# Fitting a helical minibinder to a patch of loops

Aromatic side chains on loops pose a double problem for a binder. Their rings offer nonpolar surface to cover, but the neighbouring hydroxyls, backbone groups and charges need either water or polar partners. The target here, the beta subunit of a C-deglycosylation enzyme from Sphingomonadales, presented such a surface to a 74-residue minibinder.

Target sequence: MFDKYILVDGSLRETADGFAFDAMLGYYRGLGLSMIEDLVVSIDGDPVSRDAISFDEGKGPITLDDMEQAYDRRWPFGNKATIAVKRPEALGAGDHQLSLKEVLRISYLPFPLVAEDSKMLTLAPTAAA

Starting binder: NPFLKRLFRRLLRRADGGKGNMTPEQLEKAIPEMMKSALRILERMGMSDLQIDMYMMMFSQMAEDYIEEMRRQQ

Structure prediction before any mutation:
Amino acid sequence: MFDKYILVDGSLRETADGFAFDAMLGYYRGLGLSMIEDLVVSIDGDPVSRDAISFDEGKGPITLDDMEQAYDRRWPFGNKATIAVKRPEALGAGDHQLSLKEVLRISYLPFPLVAEDSKMLTLAPTAAA
Amino acid sequence: NPFLKRLFRRLLRRADGGKGNMTPEQLEKAIPEMMKSALRILERMGMSDLQIDMYMMMFSQMAEDYIEEMRRQQ
């Protein structure tokens, strides 16, 4: 039920060096960025390298590796964050199968919490320049 | 849990404006805001992290059960 709200409908869009989409935290409470172990992305069945991902909860884009030390930043539950992916090939307009897996360290749990969504998203129109 | 049932009903009435005719699809879209409101209430009550997680899991399950029942009655 609630995992299906992780990928935000209508948020898939092209960027200058790839694409971006919006996501929601799949855990009921806010979480410090340093507790996000991994964000695993694939598009149209193609896995995205961890090094190609940046994350932005509202305080500016940050790499997954830099998030490990970002003790001053949090992702509140119910708030969108932008995930941007560097990709040399343009996606092209139309429908794309997007998958996101969030691997979350929850301090009082002995195992990571995994939250996952996969759905077809349409590439959002870009504003005319 | 009678407390969670009352909390869920209160937040549901708030979400539908007291009209009682929300569709399952409308309720699904409202659930994230209802859960945020529930979390704030539990935090103000001074619950521990584990208690909050347990109550939030129960709340989300109640919401899923309610939506499923709404669909069965359509």

All structures and effects described here came from computational prediction and may not reflect real binding. Each trial altered the parent, meaning the best design so far. The first parent could not be placed reliably on the target, so its contacts were unknown.

## Helix 3 of the binder

Trial 1 made the change I52Y, putting a phenol ring in place of a branched aliphatic side chain. This was expected to hurt. The variant also lacked a dependable placement, so no contact could explain the result.

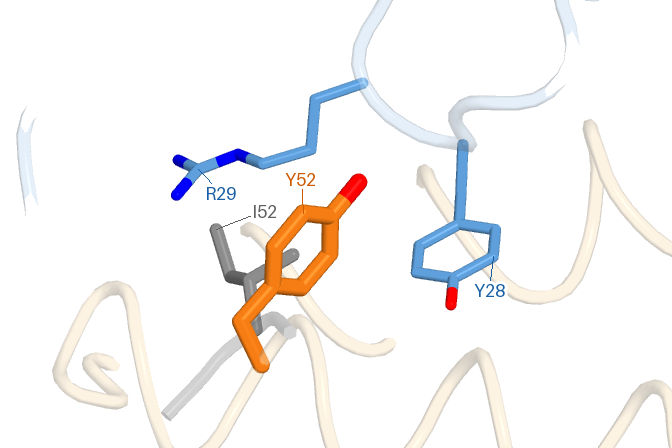
I52Y near target Y28 and R29, with the old side chain in gray, the new one in orange and target residues in blue. Dashes in these pictures mark polar contacts in a single prediction; a bond that most other predictions lack is treated as absent in the text.

Trial 2 removed a negative charge from the same helix with D53V. The change was expected to hurt. The binder's position stayed uncertain, leaving the role of the aspartate open.

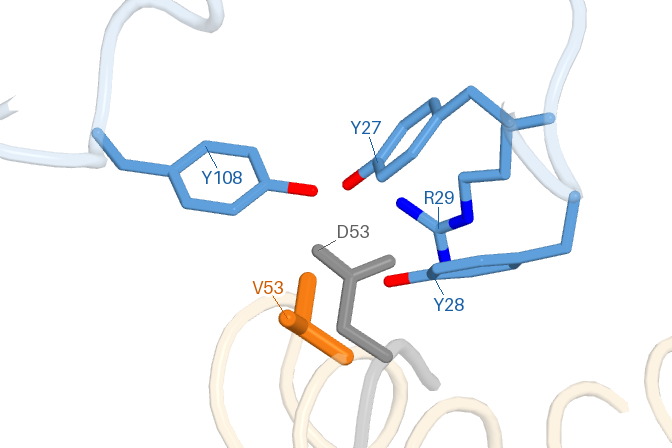
D53V with target Y27, Y28, R29 and Y108.

In trial 3, L50A trimmed a leucine to a methyl group. Little difference was expected. The complex was still poorly defined, and the starting design remained the parent.

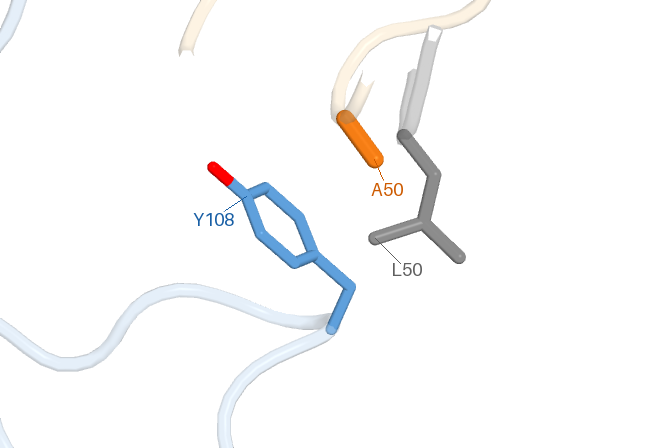
L50A with target Y108.

## Helix 2 of the binder

Trial 4 shortened another leucine with L39V. The expected effect was about neutral. The valine only grazed target Y28 and R29, and it was not kept.

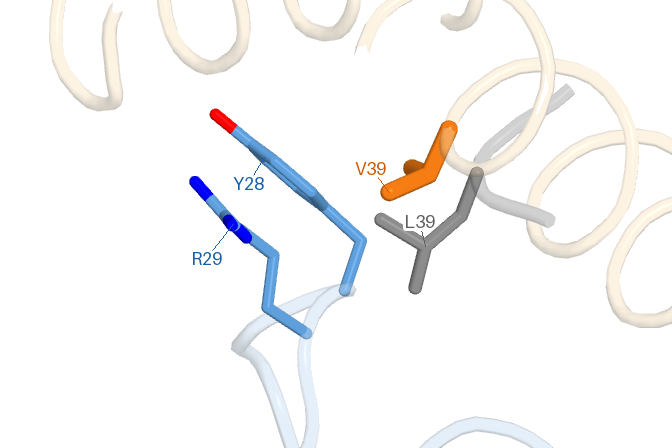
L39V with target Y28 and R29.

Trial 5 made P32I, replacing a proline that had no established contacts. This was expected to help greatly, and the variant became the parent. The binder now had a defined position, with I32 against target M24, F77 and G78. Proline lacks a backbone NH for helical hydrogen bonding, so isoleucine may have steadied the helix while also supplying a nonpolar knob.

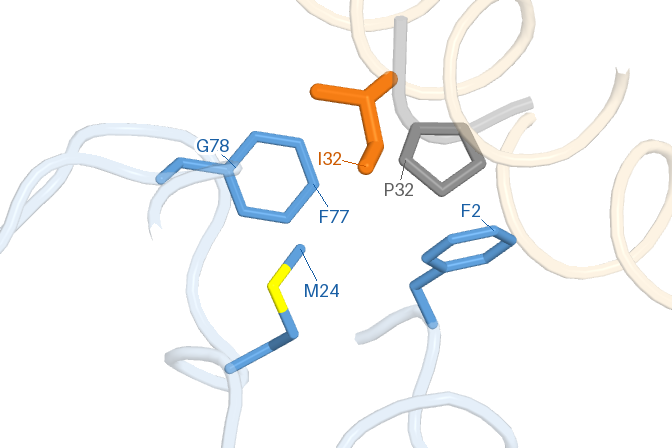
P32I with target F2, M24, F77 and G78.

Trial 6 combined L39R and E43Y. The leucine had rested on target Y28 and R29, while the glutamate had only brushed R29. Together the changes were expected to hurt badly, and the binder lost its defined position. Adding a positive charge and removing a negative one beside a target arginine probably caused repulsion, though neither change was tested alone.

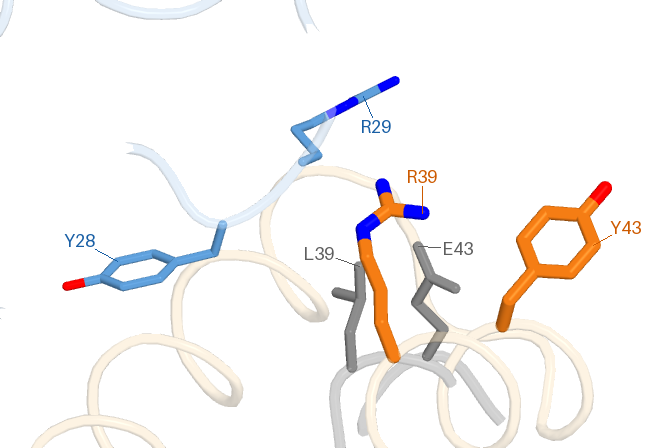
L39R and E43Y with target Y28 and R29.

Trial 7 exchanged isomers with I32L, where isoleucine had touched target M24, F77 and G78. Even this was expected to hurt greatly. Leucine kept F77 and G78 but lost M24, and binder E64 lost its hydrogen bond to the backbone of target D3. Moving the branch point apparently shifted how the whole binder sat.

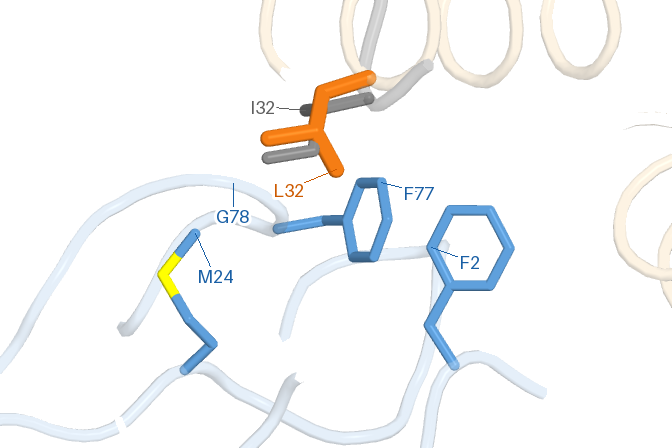
I32L with target F2, M24, F77 and G78.

In trial 8, K36W replaced a lysine that lay against target F77. It was expected to hurt severely, leaving no reliable placement. Lysine can lay its flexible carbon chain on a ring while keeping its charge in water, and a rigid indole may not have fitted the same space.

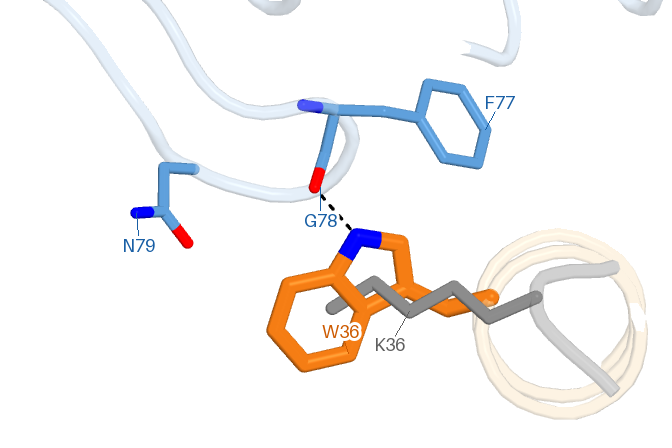
K36W with target F77, G78 and N79.

## Polar side chains facing the target's rings

Trial 9 paired E28H with D53L. Binder E28 had touched target Y5, close to the like charge of target D9. Binder D53 had packed against target Y28 and Y108 and hydrogen-bonded to both. The pair was expected to hurt greatly, and the complex became uncertain. Leucine cannot make side-chain hydrogen bonds, which may have outweighed any relief of repulsion, although the histidine could also have contributed.

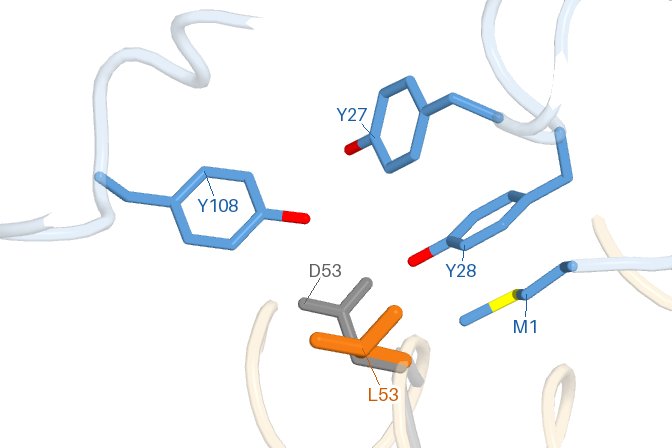
D53L, with the variant overlaid on the parent's pose, beside target M1, Y27, Y28 and Y108.

Trial 10 introduced K36Y and D53W, replacing the lysine on target F77 and the aspartate bonded to target Y28 and Y108. Prediction had this hurting heavily, with no dependable placement. Either ring could have crowded the interface, and the carboxylate was gone as well.

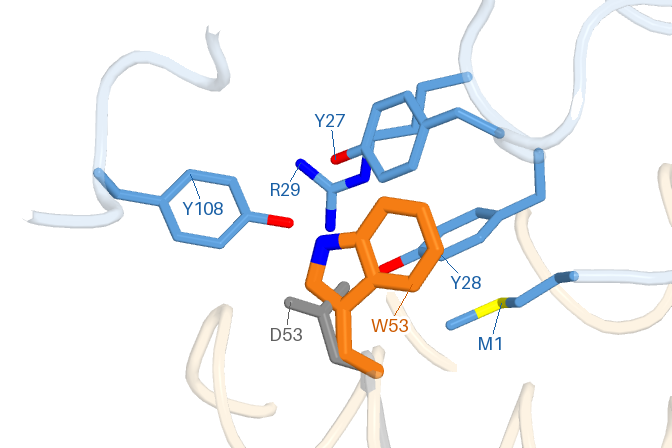
D53W, with the variant overlaid on the parent's pose, beside target M1, Y27, Y28, R29 and Y108.

## Around the target's N-terminus and F77

In trial 11, M35F altered a methionine that touched target F2 and F77. The change was expected to hurt considerably. Phenylalanine reached both rings, but binder M56 left target M1, and binder E64 lost both its contact with target F2 and its backbone hydrogen bond to target D3. The stiffer side chain probably displaced helix 3.

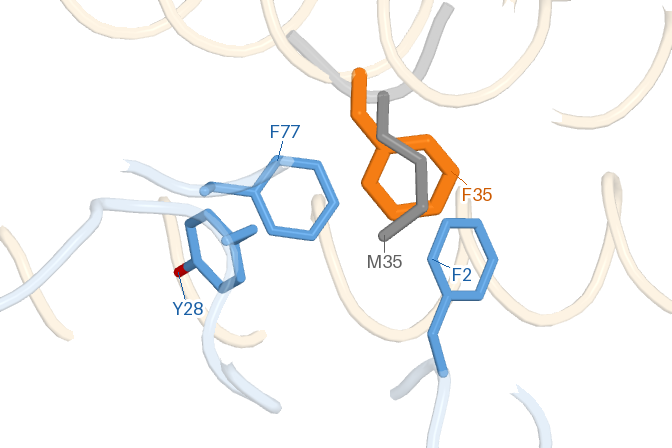
M35F with target F2, Y28 and F77.

Trial 12 combined I31A, at a residue touching target F2, with M57Q, at one touching target M1. These changes were expected to help, and both passed into the new parent. Each new residue kept its predecessor's partner, and binder E43 gained a salt bridge to target R29. Alanine may have given F2 more room, or glutamine may have suited a partly exposed position, but their effects were not separated.

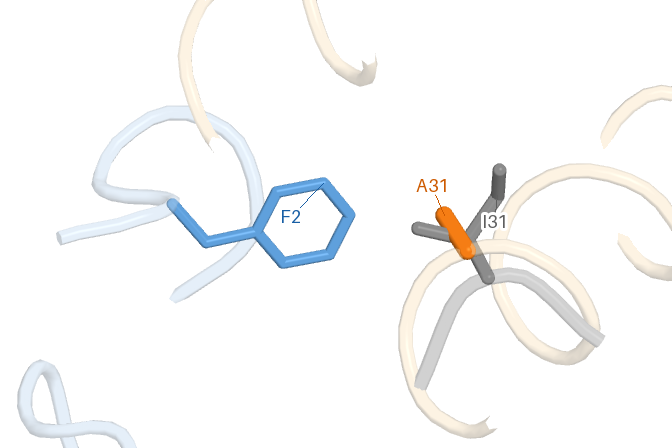
I31A with target F2.

Trial 13 made M35V and I52L. Binder M35 had spanned target F2 and F77, and binder I52 had leaned on target Y28. The combination was expected to hurt greatly. Valine reached only F77, leucine merely skimmed Y28 and R29, and binder I32 lost target G78. Looser packing was the likely cause, at either position or both.

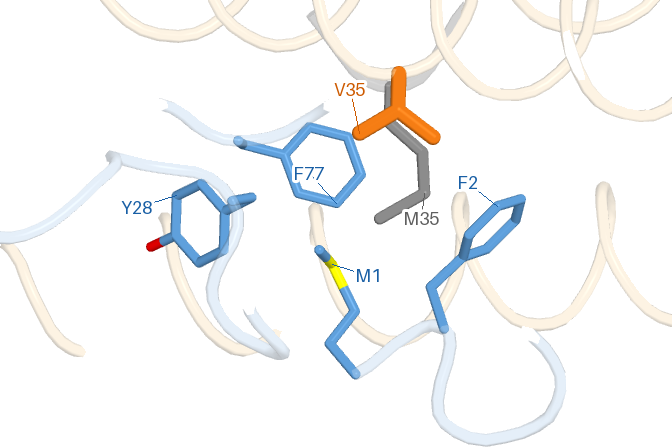
M35V with target M1, F2, Y28 and F77.

Trial 14 tested A31F and Q57L, at the residues touching target F2 and M1 respectively. The added nonpolar bulk was expected to hurt badly. Both contacts survived, but binder E64 came off target F2, and target R29 switched its salt bridge from binder E43 to D53. This fitted a preference for a small residue at 31 or a polar one at 57, without distinguishing them.

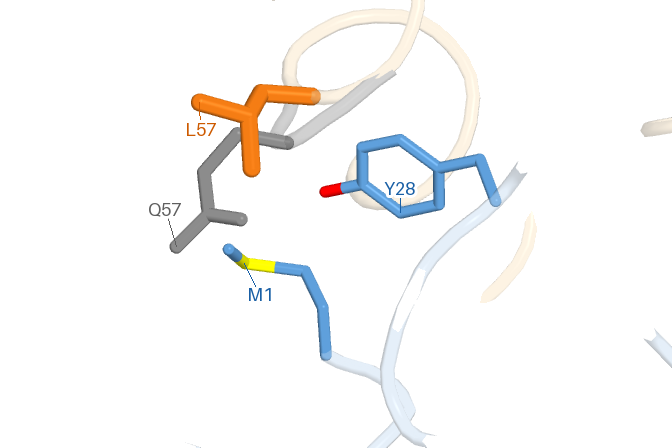
Q57L with target M1 and Y28.

In trial 15, I32W enlarged a residue that by then touched target F2, M24, F77 and G78. Tryptophan was expected to hurt greatly. It kept those partners and added target Y5, but binder M35 lost target F2. Taken with the leucine result, this suggested that shape mattered more here than reach.

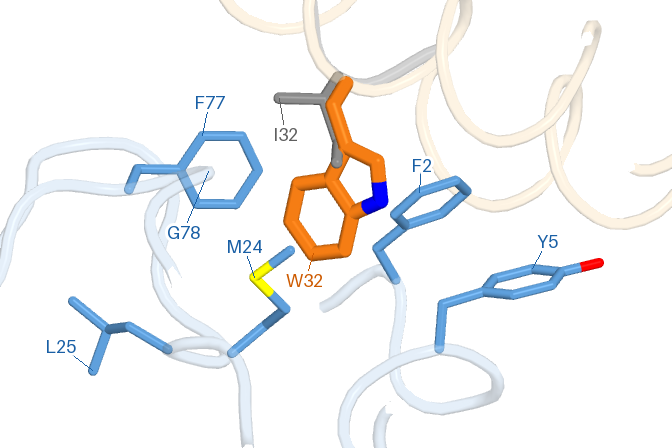
I32W with target F2, Y5, M24, L25, F77 and G78.

## The target's Y28 and R29, and the rim

Trial 16 made L39F, where leucine lay on target Y28 and R29. The change was expected to help and was carried forward. Phenylalanine kept both partners, while the salt bridge from binder E43 to target R29 disappeared. A flat ring can pack against tyrosine and attract arginine's positive charge, which may explain the gain.

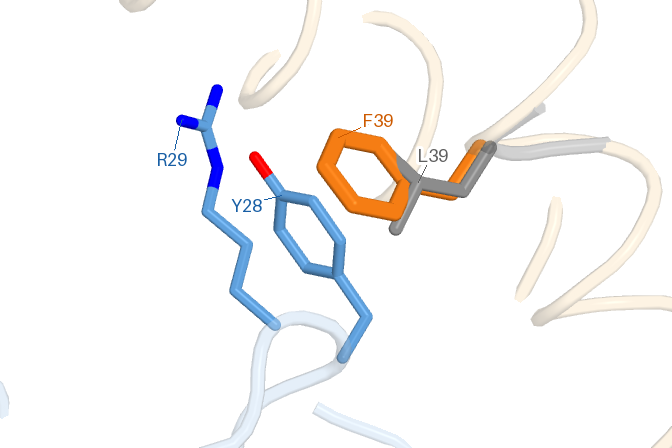
L39F with target Y28 and R29.

Trial 17 combined F39V, at the ring on target Y28 and R29, with L50M, at a leucine on target Y108. The pair was expected to hurt. Valine kept only Y28, although methionine reached target L109 as well as Y108 and binder E43 regained its salt bridge. Uncovering R29 was a plausible cause, but the methionine could not be ruled out.

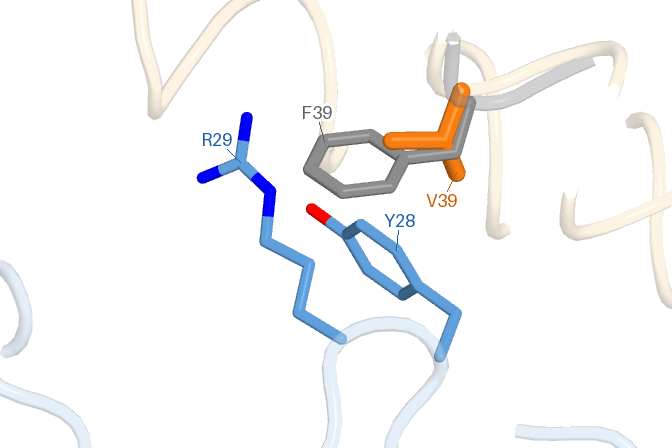
F39V with target Y28 and R29.

Trial 18 made R71F, late in helix 3, where arginine only just reached target Y5. It was expected neither to help nor to hurt appreciably, and the parent was retained. The ring found no lasting partner, suggesting that it lay outside the interface, and a new salt bridge from binder E68 to target K4 brought no evident benefit.

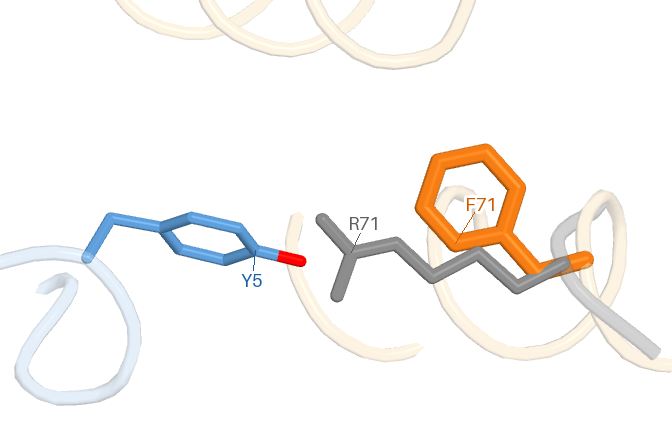
R71F with target Y5.

## What this target wants from a binder

The best design came from trial 16 and carried I31A, P32I, L39F and M57Q. It was predicted to be far better than the start, with a confidently modelled interface.

Final binder: NPFLKRLFRRLLRRADGGKGNMTPEQLEKAAIEMMKSAFRILERMGMSDLQIDMYMQMFSQMAEDYIEEMRRQQ

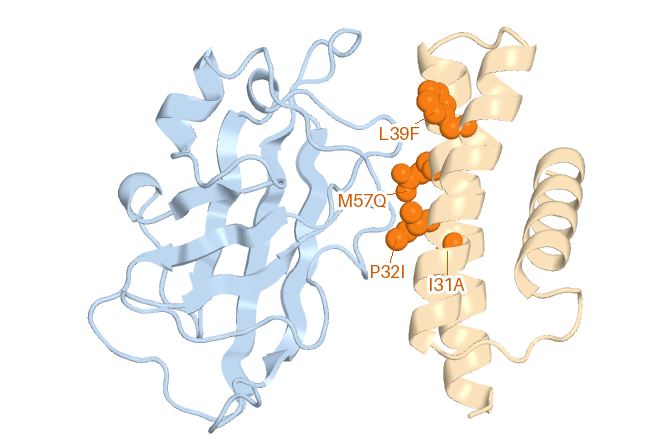
The final complex, with the target in pale blue, the binder in pale orange and side chains that differ from the start as orange spheres.

On binder helix 2, the predictions favored closely fitted side chains: isoleucine at 32 against target F2, F77 and G78, flexible methionine at 35 across F2 and F77, and lysine at 36 along F77. Position 39 preferred phenylalanine over leucine against target Y28 and R29. Alanine at 31 and glutamine at 57 were favored as a pair.

On helix 3, the predictions favored keeping D53, which hydrogen-bonded to target Y27, Y28 and Y108, though it was never changed alone in a well-placed parent. Binder L50, I52, M56 and I67 supplied nonpolar packing. Binder D49 formed a salt bridge with target R29, and binder E64 bonded to the backbone of target D3, but neither was varied.

The predictions argued against large rings at binder positions 32, 35 and 36, and against even leucine at 32. Less directly, they disfavored a positive charge facing target R29 and a nonpolar residue at 53. Additional contacts or salt bridges did not reliably improve a design, and the fit of each side chain appeared to matter more.